The target was bacterial 2-amino-4-hydroxy-6-hydroxymethyldihydropteridine pyrophosphokinase, an enzyme of folate biosynthesis. Its site combined a leucine-rich helix with neighbouring loops and the C-terminal tail, and the binder was a nanobody.

Target sequence: MLVHLGLGSNLGNRQAFLNQACSKLSAATLQNFRSSEIYESEPLLKMKQPNYFNQVVCGWTELTPLELLKKCQQIETQLGRVRKEHWGSRKIDLDILSYGKDIVDTERIKIPHPEMEKRSFVLLPLLELSPDWVHPKSGKSIQILWENWLKTNNEELPLVLNP

Starting nanobody: QVQLVESGGGLVQAGGSLRLSCAASGFTSSINRMAWYRQAPGKEREWVAAINLFIGLTRYADSVKGRFTISRDNAKNTVYLQMNSLKPEDTAVYYCNVRAFAEGGPNQDYWGQGTQVTVSA

Folding the sequences together gives this model.
Amino acid sequence: MLVHLGLGSNLGNRQAFLNQACSKLSAATLQNFRSSEIYESEPLLKMKQPNYFNQVVCGWTELTPLELLKKCQQIETQLGRVRKEHWGSRKIDLDILSYGKDIVDTERIKIPHPEMEKRSFVLLPLLELSPDWVHPKSGKSIQILWENWLKTNNEELPLVLNP
Amino acid sequence: QVQLVESGGGLVQAGGSLRLSCAASGFTSSINRMAWYRQAPGKEREWVAAINLFIGLTRYADSVKGRFTISRDNAKNTVYLQMNSLKPEDTAVYYCNVRAFAEGGPNQDYWGQGTQVTVSA
């Protein structure tokens, strides 16, 4: 099943954490691994936190949605070991954005990710990585989702870290 | 075999215009984006402009905004840089840079040989 994951980091060496997450995913979890550029954006709550680095990745998996979630949580734990450097900041987050064309809505898992249409730091790298992607619930292409975000938001766009 | 062929450089007077092109061939994986960099004598290579091939989003260094325009030919892996209102400070070797998706790893950068742009006072 082709899946898309959203990766984020705003603590420590943010690029290194993203690179390490990509290495773990490509080695054991996702076949035919591909990644977007890394984007820099302001934190969702804006105050006294470093900017996020965000990335979207994709690949093929035989894991079920729940097994994939557990794997993502394992990687977060392996990379996010507690250090008393910052409160409210995160070394690494892994979110399941999509799982093929499946719609999953349980207390533990919501796929596609319910907030993805509101997040430029998800939409922009997803459009870069998978320009033919179609949201399985709404039937809207990623191009349409991005255009709609642009029409309804005045926020600064995420910037490619290494343009 | 990957090839990036830049053309369109030359000598031009300040205030003039040039159009650079870069033809990309031999890629076995999808191209993510194409970009122009430049390097003046004794300076480090610096980014000038980029265009993402799928998004169509263009980006420019502050030093060239409003004067340079990056564009692409949708049917050919070819990118252009239209350079207007050229200044002596734009004198440099201009390099085409292509970033392509790689299997199982980070995206890969490929570089052309460069084309000289010289802007006389």

Residues are numbered sequentially along each chain, not by an antibody scheme. The site centred on the target's F33–E37 loop, Y39, helix residues L124–L129, P131 and the P158–P163 tail. All structures and outcomes were computed predictions, and none was measured in an experiment. Each step edited the parent sequence, meaning the best design up to that point.

The first step was R99K in CDR3, where the arginine formed a salt bridge with target E37 and a hydrogen bond to the backbone of target N162. Predicted affinity fell sharply. The variant could not be placed reliably. Since lysine retains the charge, arginine's reach and branched hydrogen-bonding group probably mattered.

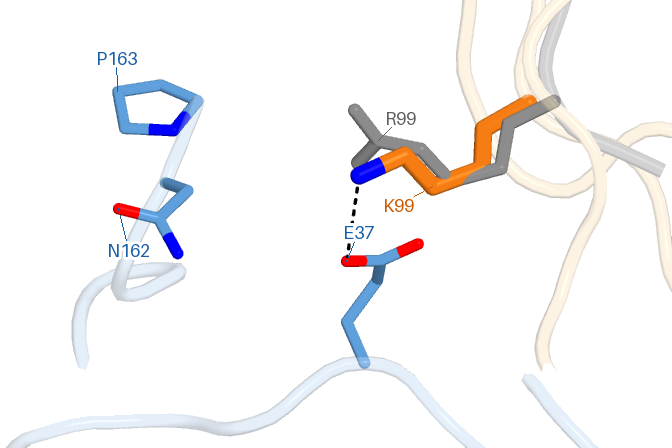
R99K beside target E37, N162 and P163, with the old side chain in gray, the new in orange and target residues in blue. These views use one predicted model apiece and draw its polar contacts as dashes; only those that persist from model to model count as bonds in the text.

F54Y+A102E altered a CDR2 ring resting on target P131 and a CDR3 alanine that grazed target F33. The calculation strongly disfavored the pair. No dependable binding geometry emerged, so neither the added hydroxyl nor the added charge could be singled out.

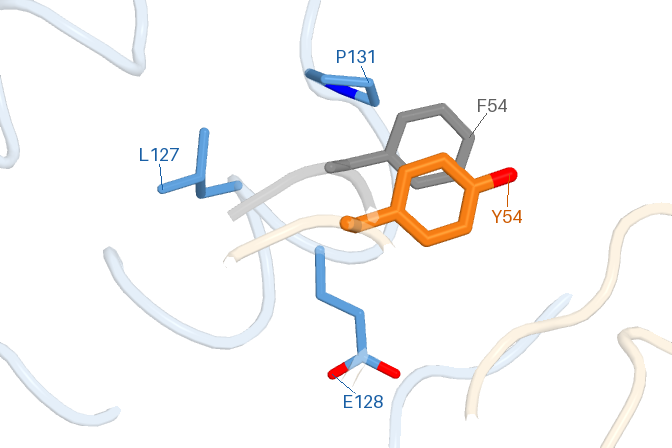
F54Y with target L127, E128 and P131.

L57Q replaced a CDR2 leucine that had no persistent contact with the target. It was predicted to stabilize the complex and entered the parent sequence. The glutamine hydrogen-bonded to the backbone of target P158 and V160 and lay against L159, while binder N32, W47 and A50 gained contacts. An amide probably suited the tail because it could pair with exposed backbone groups, as a leucine side chain cannot.

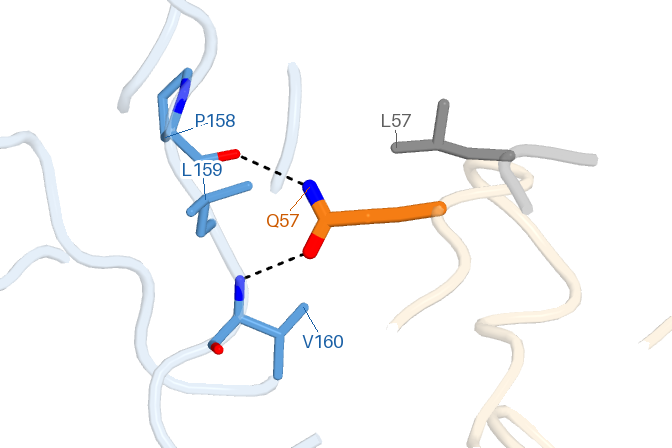
L57Q with target P158, L159 and V160.

In A50V+F54V+R99E+F101Y, the original residues touched target P163, E128/P131, E37/N162 and E128/L129, respectively. A large fall in predicted affinity followed. The binding mode was uncertain; repulsion between binder E99 and target E37 was a plausible cause, but that edit was not isolated.

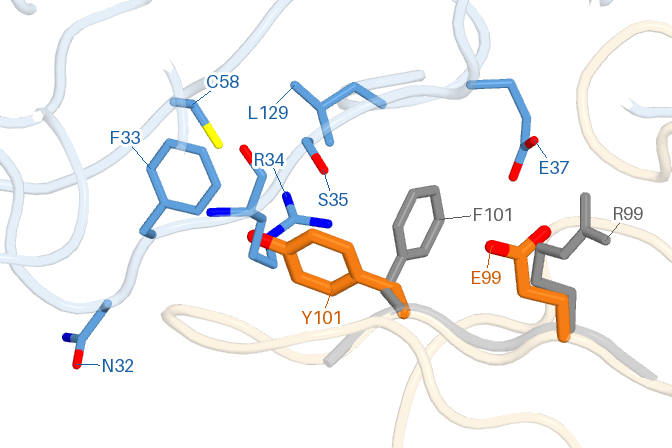
F101Y and R99E, overlaid on the parent's pose, near target F33, S35, E37 and L129.

A102V+E103P changed adjacent CDR3 residues, the alanine brushing target F33 and R34 and the glutamate lying against target N32. The step was predicted to destabilize the complex severely. It yielded no trustworthy arrangement. A branched residue followed by proline may have restricted the loop's shape, although no contacts were available to support this.

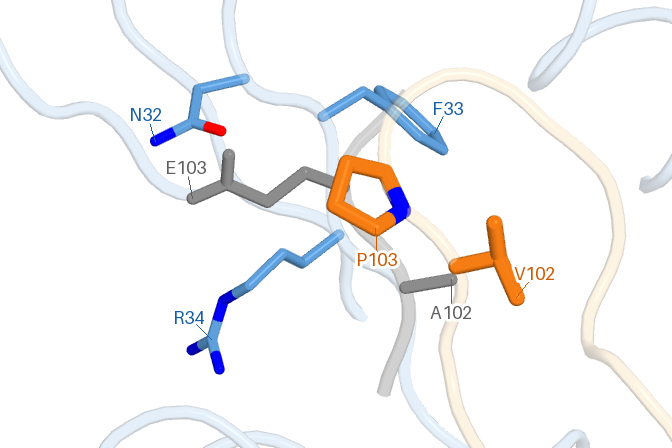
A102V and E103P with target N32, F33 and R34.

Next came F101H+N107Q. Binder F101 sat against target E128 and L129, while binder N107 hydrogen-bonded to target E37 and the S35 backbone. Predicted affinity dropped steeply. The histidine bonded to the target S35 backbone, the glutamine made only glancing contacts, and binder N32 and I55 lost interactions. The polar network around target E37 seemed disturbed, though this step alone could not assign the cause.

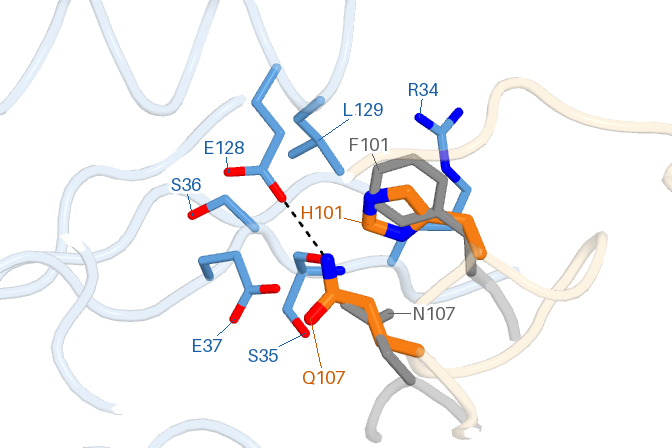
F101H and N107Q with target R34–E37, E128 and L129.

E103D shortened the acidic side chain that lay against target N32. Predicted affinity was essentially unchanged. Aspartate kept the same contact, suggesting that it did not depend on glutamate's extra length.

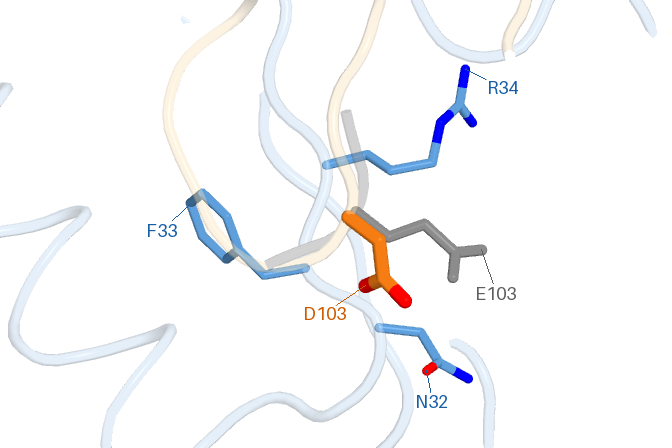
E103D with target N32, F33 and R34.

F54W+I55L+F101Y+N107S involved the binder's rings flanking target E128, its isoleucine nestled among target Y39, L124, L127 and E128, and its asparagine bonded to target S35 and E37. The combination was heavily disfavored by the calculation. Its placement was unresolved. Larger rings, altered branching or a shorter polar group could each have spoiled the fit, however conservative they appeared.

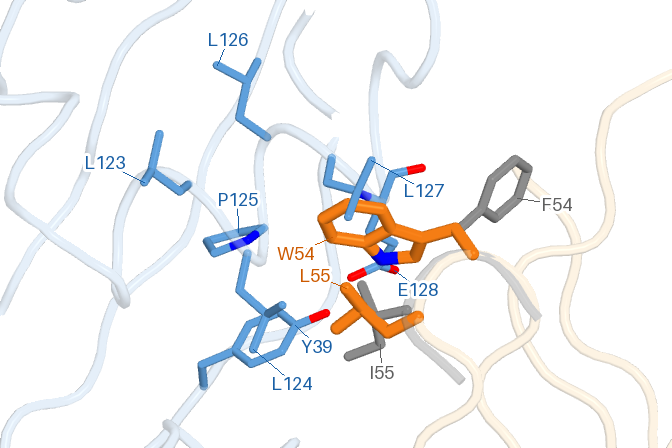
F54W and I55L, overlaid on the parent's pose, near target Y39 and L123–E128.

N107Q was then made alone, lengthening the amide that bonded to target E37 and the S35 backbone. It was predicted to destabilize the complex greatly. Glutamine made neither bond, and binder N32 lost its bonds to target E37 and E128. One extra methylene apparently misplaced the amide, which could also account for the result of F101H+N107Q.

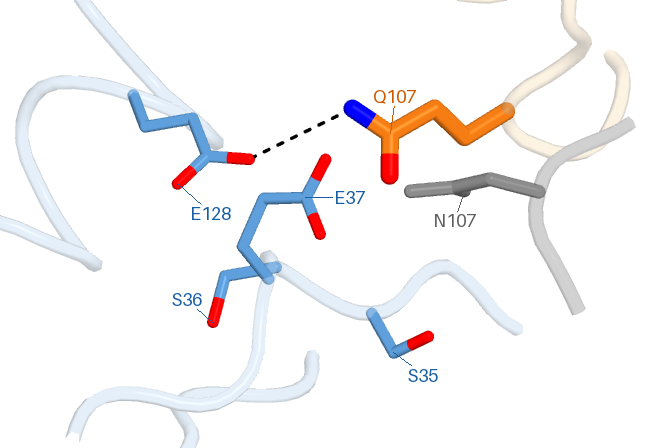
N107Q with target S35, S36, E37 and E128.

N32G+F54N+I55F+F101N replaced the CDR1 asparagine bonded to target E37 and E128, along with the hydrophobic residues covering the target helix. Predicted affinity fell far below that of the parent sequence. No reliable complex was obtained, leaving lost hydrogen bonds, lost ring contacts and crowding at binder position 55 as possible causes.

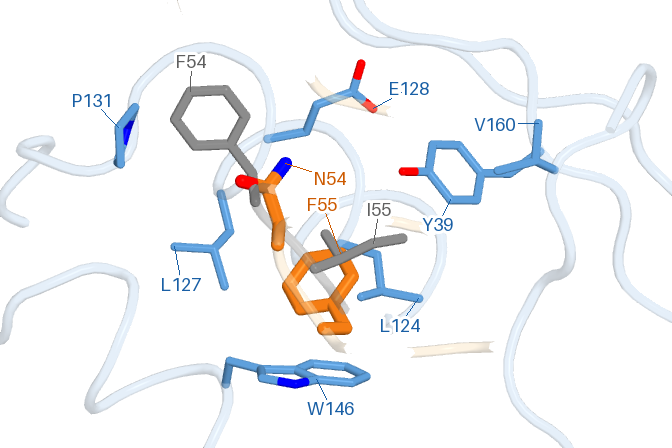
F54N and I55F with target Y39, L124, L127, E128 and P131.

N32K+I55M again addressed the asparagine linking target E37 and E128 and the isoleucine seated by target Y39, L124 and L127. The calculation disfavored it by a wide margin. The nanobody had no well-defined position. Lysine may have been too long despite its complementary charge, or flexible methionine may have fitted less snugly.

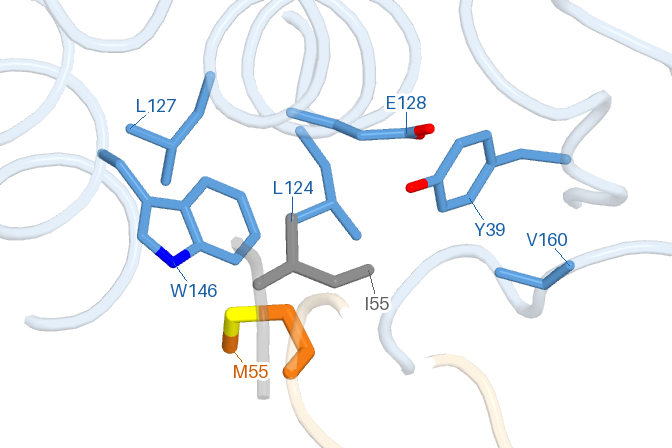
I55M with target Y39, L124, L127 and E128.

N32H changed only the binder residue bonded to target E37 and E128. Predicted affinity fell. Histidine kept the bond to E37 but merely rested against E128, so the loss of that hydrogen bond was the likely cost.

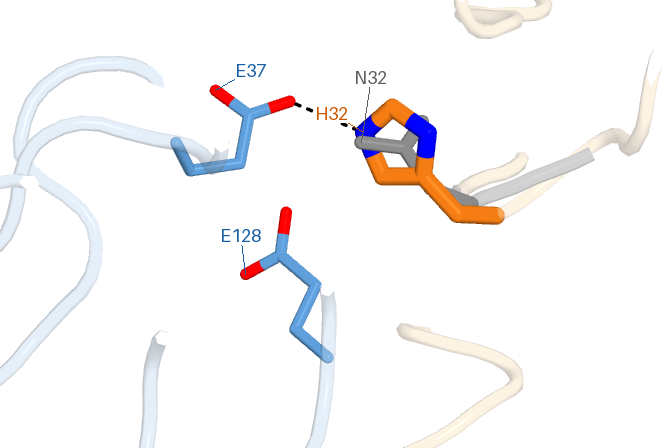
N32H with target E37 and E128.

N52H+F101H edited a CDR2 asparagine that skimmed target E37, Y39, E128 and V160, and the ring lying on target E128 and L129. The pair was favored by the calculation and became the parent sequence. Binder H52 settled against target V160 and P163, while H101 preserved the ring's contacts and added a hydrogen bond to target E128. Binder G104 gained a backbone bond to target S26, although binder A50 and Q57 lost some tail contacts. Better filling beside the tail, a polar ring beside an acid, or both may have contributed.

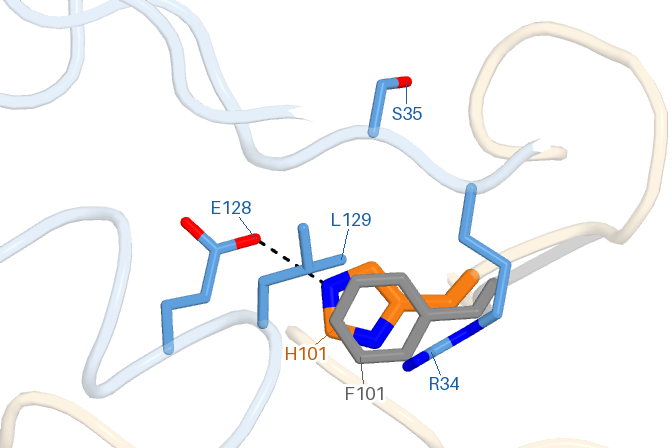
F101H with target R34, S35, E128 and L129.

In S30D+N32S+F54S+E103L, the outgoing residues respectively grazed target R34, bonded to E37 and E128, covered E128 and P131, and touched target N32. Predicted affinity stayed about level, and the edits were not retained. Binder D30 formed a salt bridge with target R34, which L103 also contacted, but S32 lacked the bond to target E128 and S54 no longer reached target P131. Gains and losses may have cancelled.

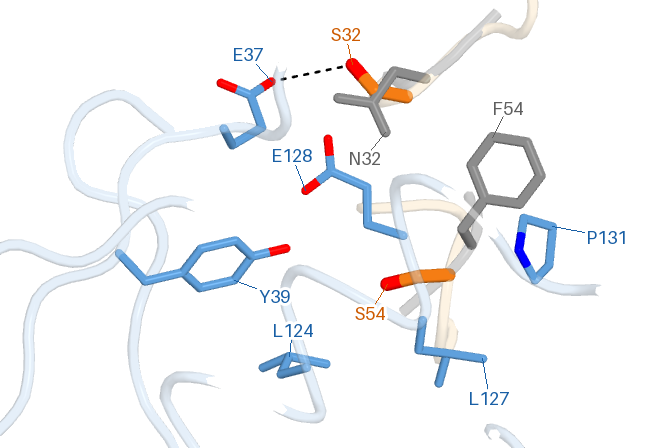
N32S and F54S with target E37, L127, E128 and P131.

N32H+F54Y+E103P+P106G changed the binder's asparagine bonded to target E37 and E128, its ring on target E128 and P131, its glutamate on target N32 and a proline lightly touching target S35. Predicted affinity rose, and this variant became the parent sequence. H32 bonded to target E37, Y54 lay against target L127 and P131, and P103 met target R34. The backbones of binder G105 and G106 gained bonds to target F33 and S35, respectively, and Q57 recovered its tail contacts. Glycine may have freed CDR3 to follow the target loop, but its effect was not isolated. The other edits had all appeared in disfavored variants, so their value may have depended on context.

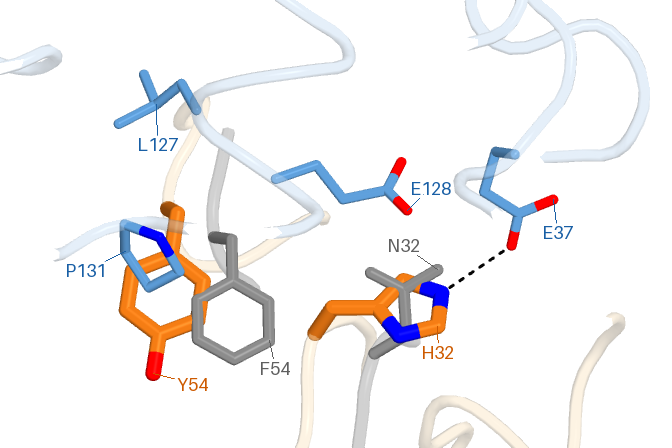
N32H and F54Y with target E37, L127, E128 and P131.

R99F+G104N replaced the arginine engaging target E37 and N162 and a glycine whose backbone bonded to that of target F33. The complex was predicted to be much less stable. The nanobody shifted, with F99 scarcely reaching E37 and N104 holding no lasting contact. Binder R33 took over the salt bridge to target E37, apparently without making up for the lost interactions.

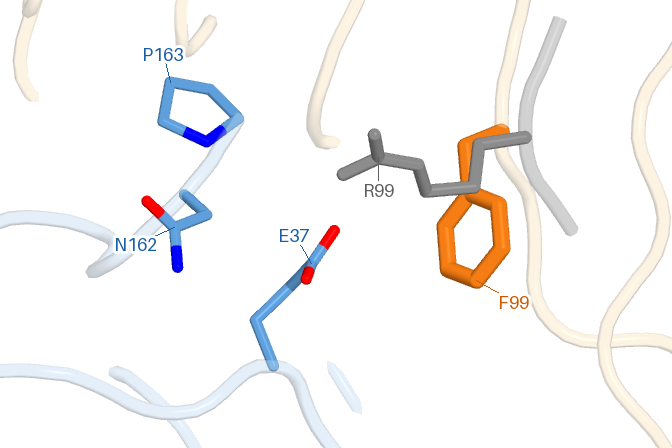
R99F with target E37, N162 and P163.

I55Y+G104S enlarged the isoleucine set among target Y39, L124, L127 and E128 and the glycine paired with target F33. The calculation strongly disfavored this step. Tyrosine hydrogen-bonded to Y39 but lost L127 and E128, serine lost the backbone bond, and binder H52 and Q57 gave up tail contacts. Either position may have lacked room for a larger residue.

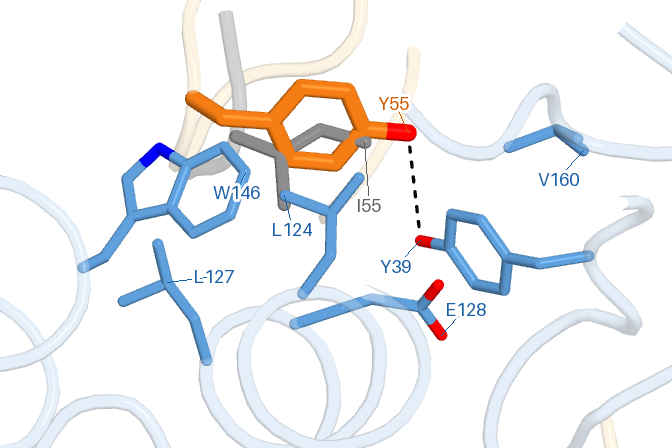
I55Y with target Y39, L124, L127 and E128.

The best design overall carried N32H+N52H+F54Y+L57Q+F101H+E103P+P106G. Its predicted affinity was far above that of the starting nanobody, and its interface was modelled with confidence.

Final nanobody: QVQLVESGGGLVQAGGSLRLSCAASGFTSSIHRMAWYRQAPGKEREWVAAIHLYIGQTRYADSVKGRFTISRDNAKNTVYLQMNSLKPEDTAVYYCNVRAHAPGGGNQDYWGQGTQVTVSA

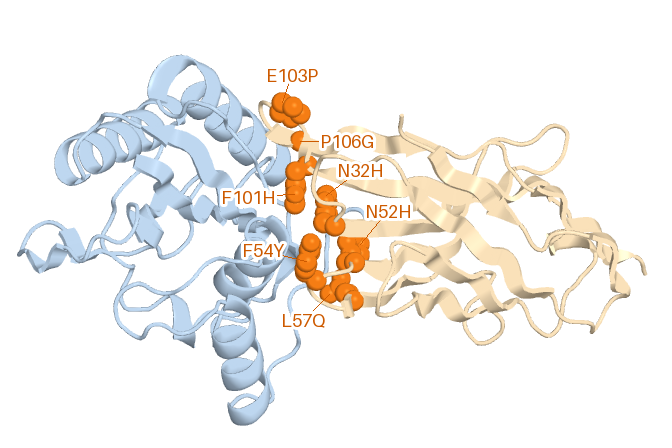
The whole final complex, with the target in pale blue, the binder in pale orange and side chains differing from the start as orange spheres.

Taken together, the predictions favored a binder that surrounded target E37 and E128 with well-placed polar groups: arginine at position 99, asparagine at 107 and, in the company of other edits, histidines at 32 and 101. Against the target helix and P131, they favored isoleucine at binder position 55 and phenylalanine or tyrosine at 54, although serine there was tolerated in one combination. The target tail was best met by binder Q57 bonding to its backbone, supported by binder R33, W47, H52 and R59. Along target F33–S35, glycines at binder positions 104–106 supplied backbone hydrogen bonds, while position 103 accepted varied side chains. The clearest edits to avoid were R99K and N107Q, each strongly disfavored alone despite its chemical similarity. Replacing binder I55 or G104 also always accompanied a large predicted loss, though those edits were only seen alongside others.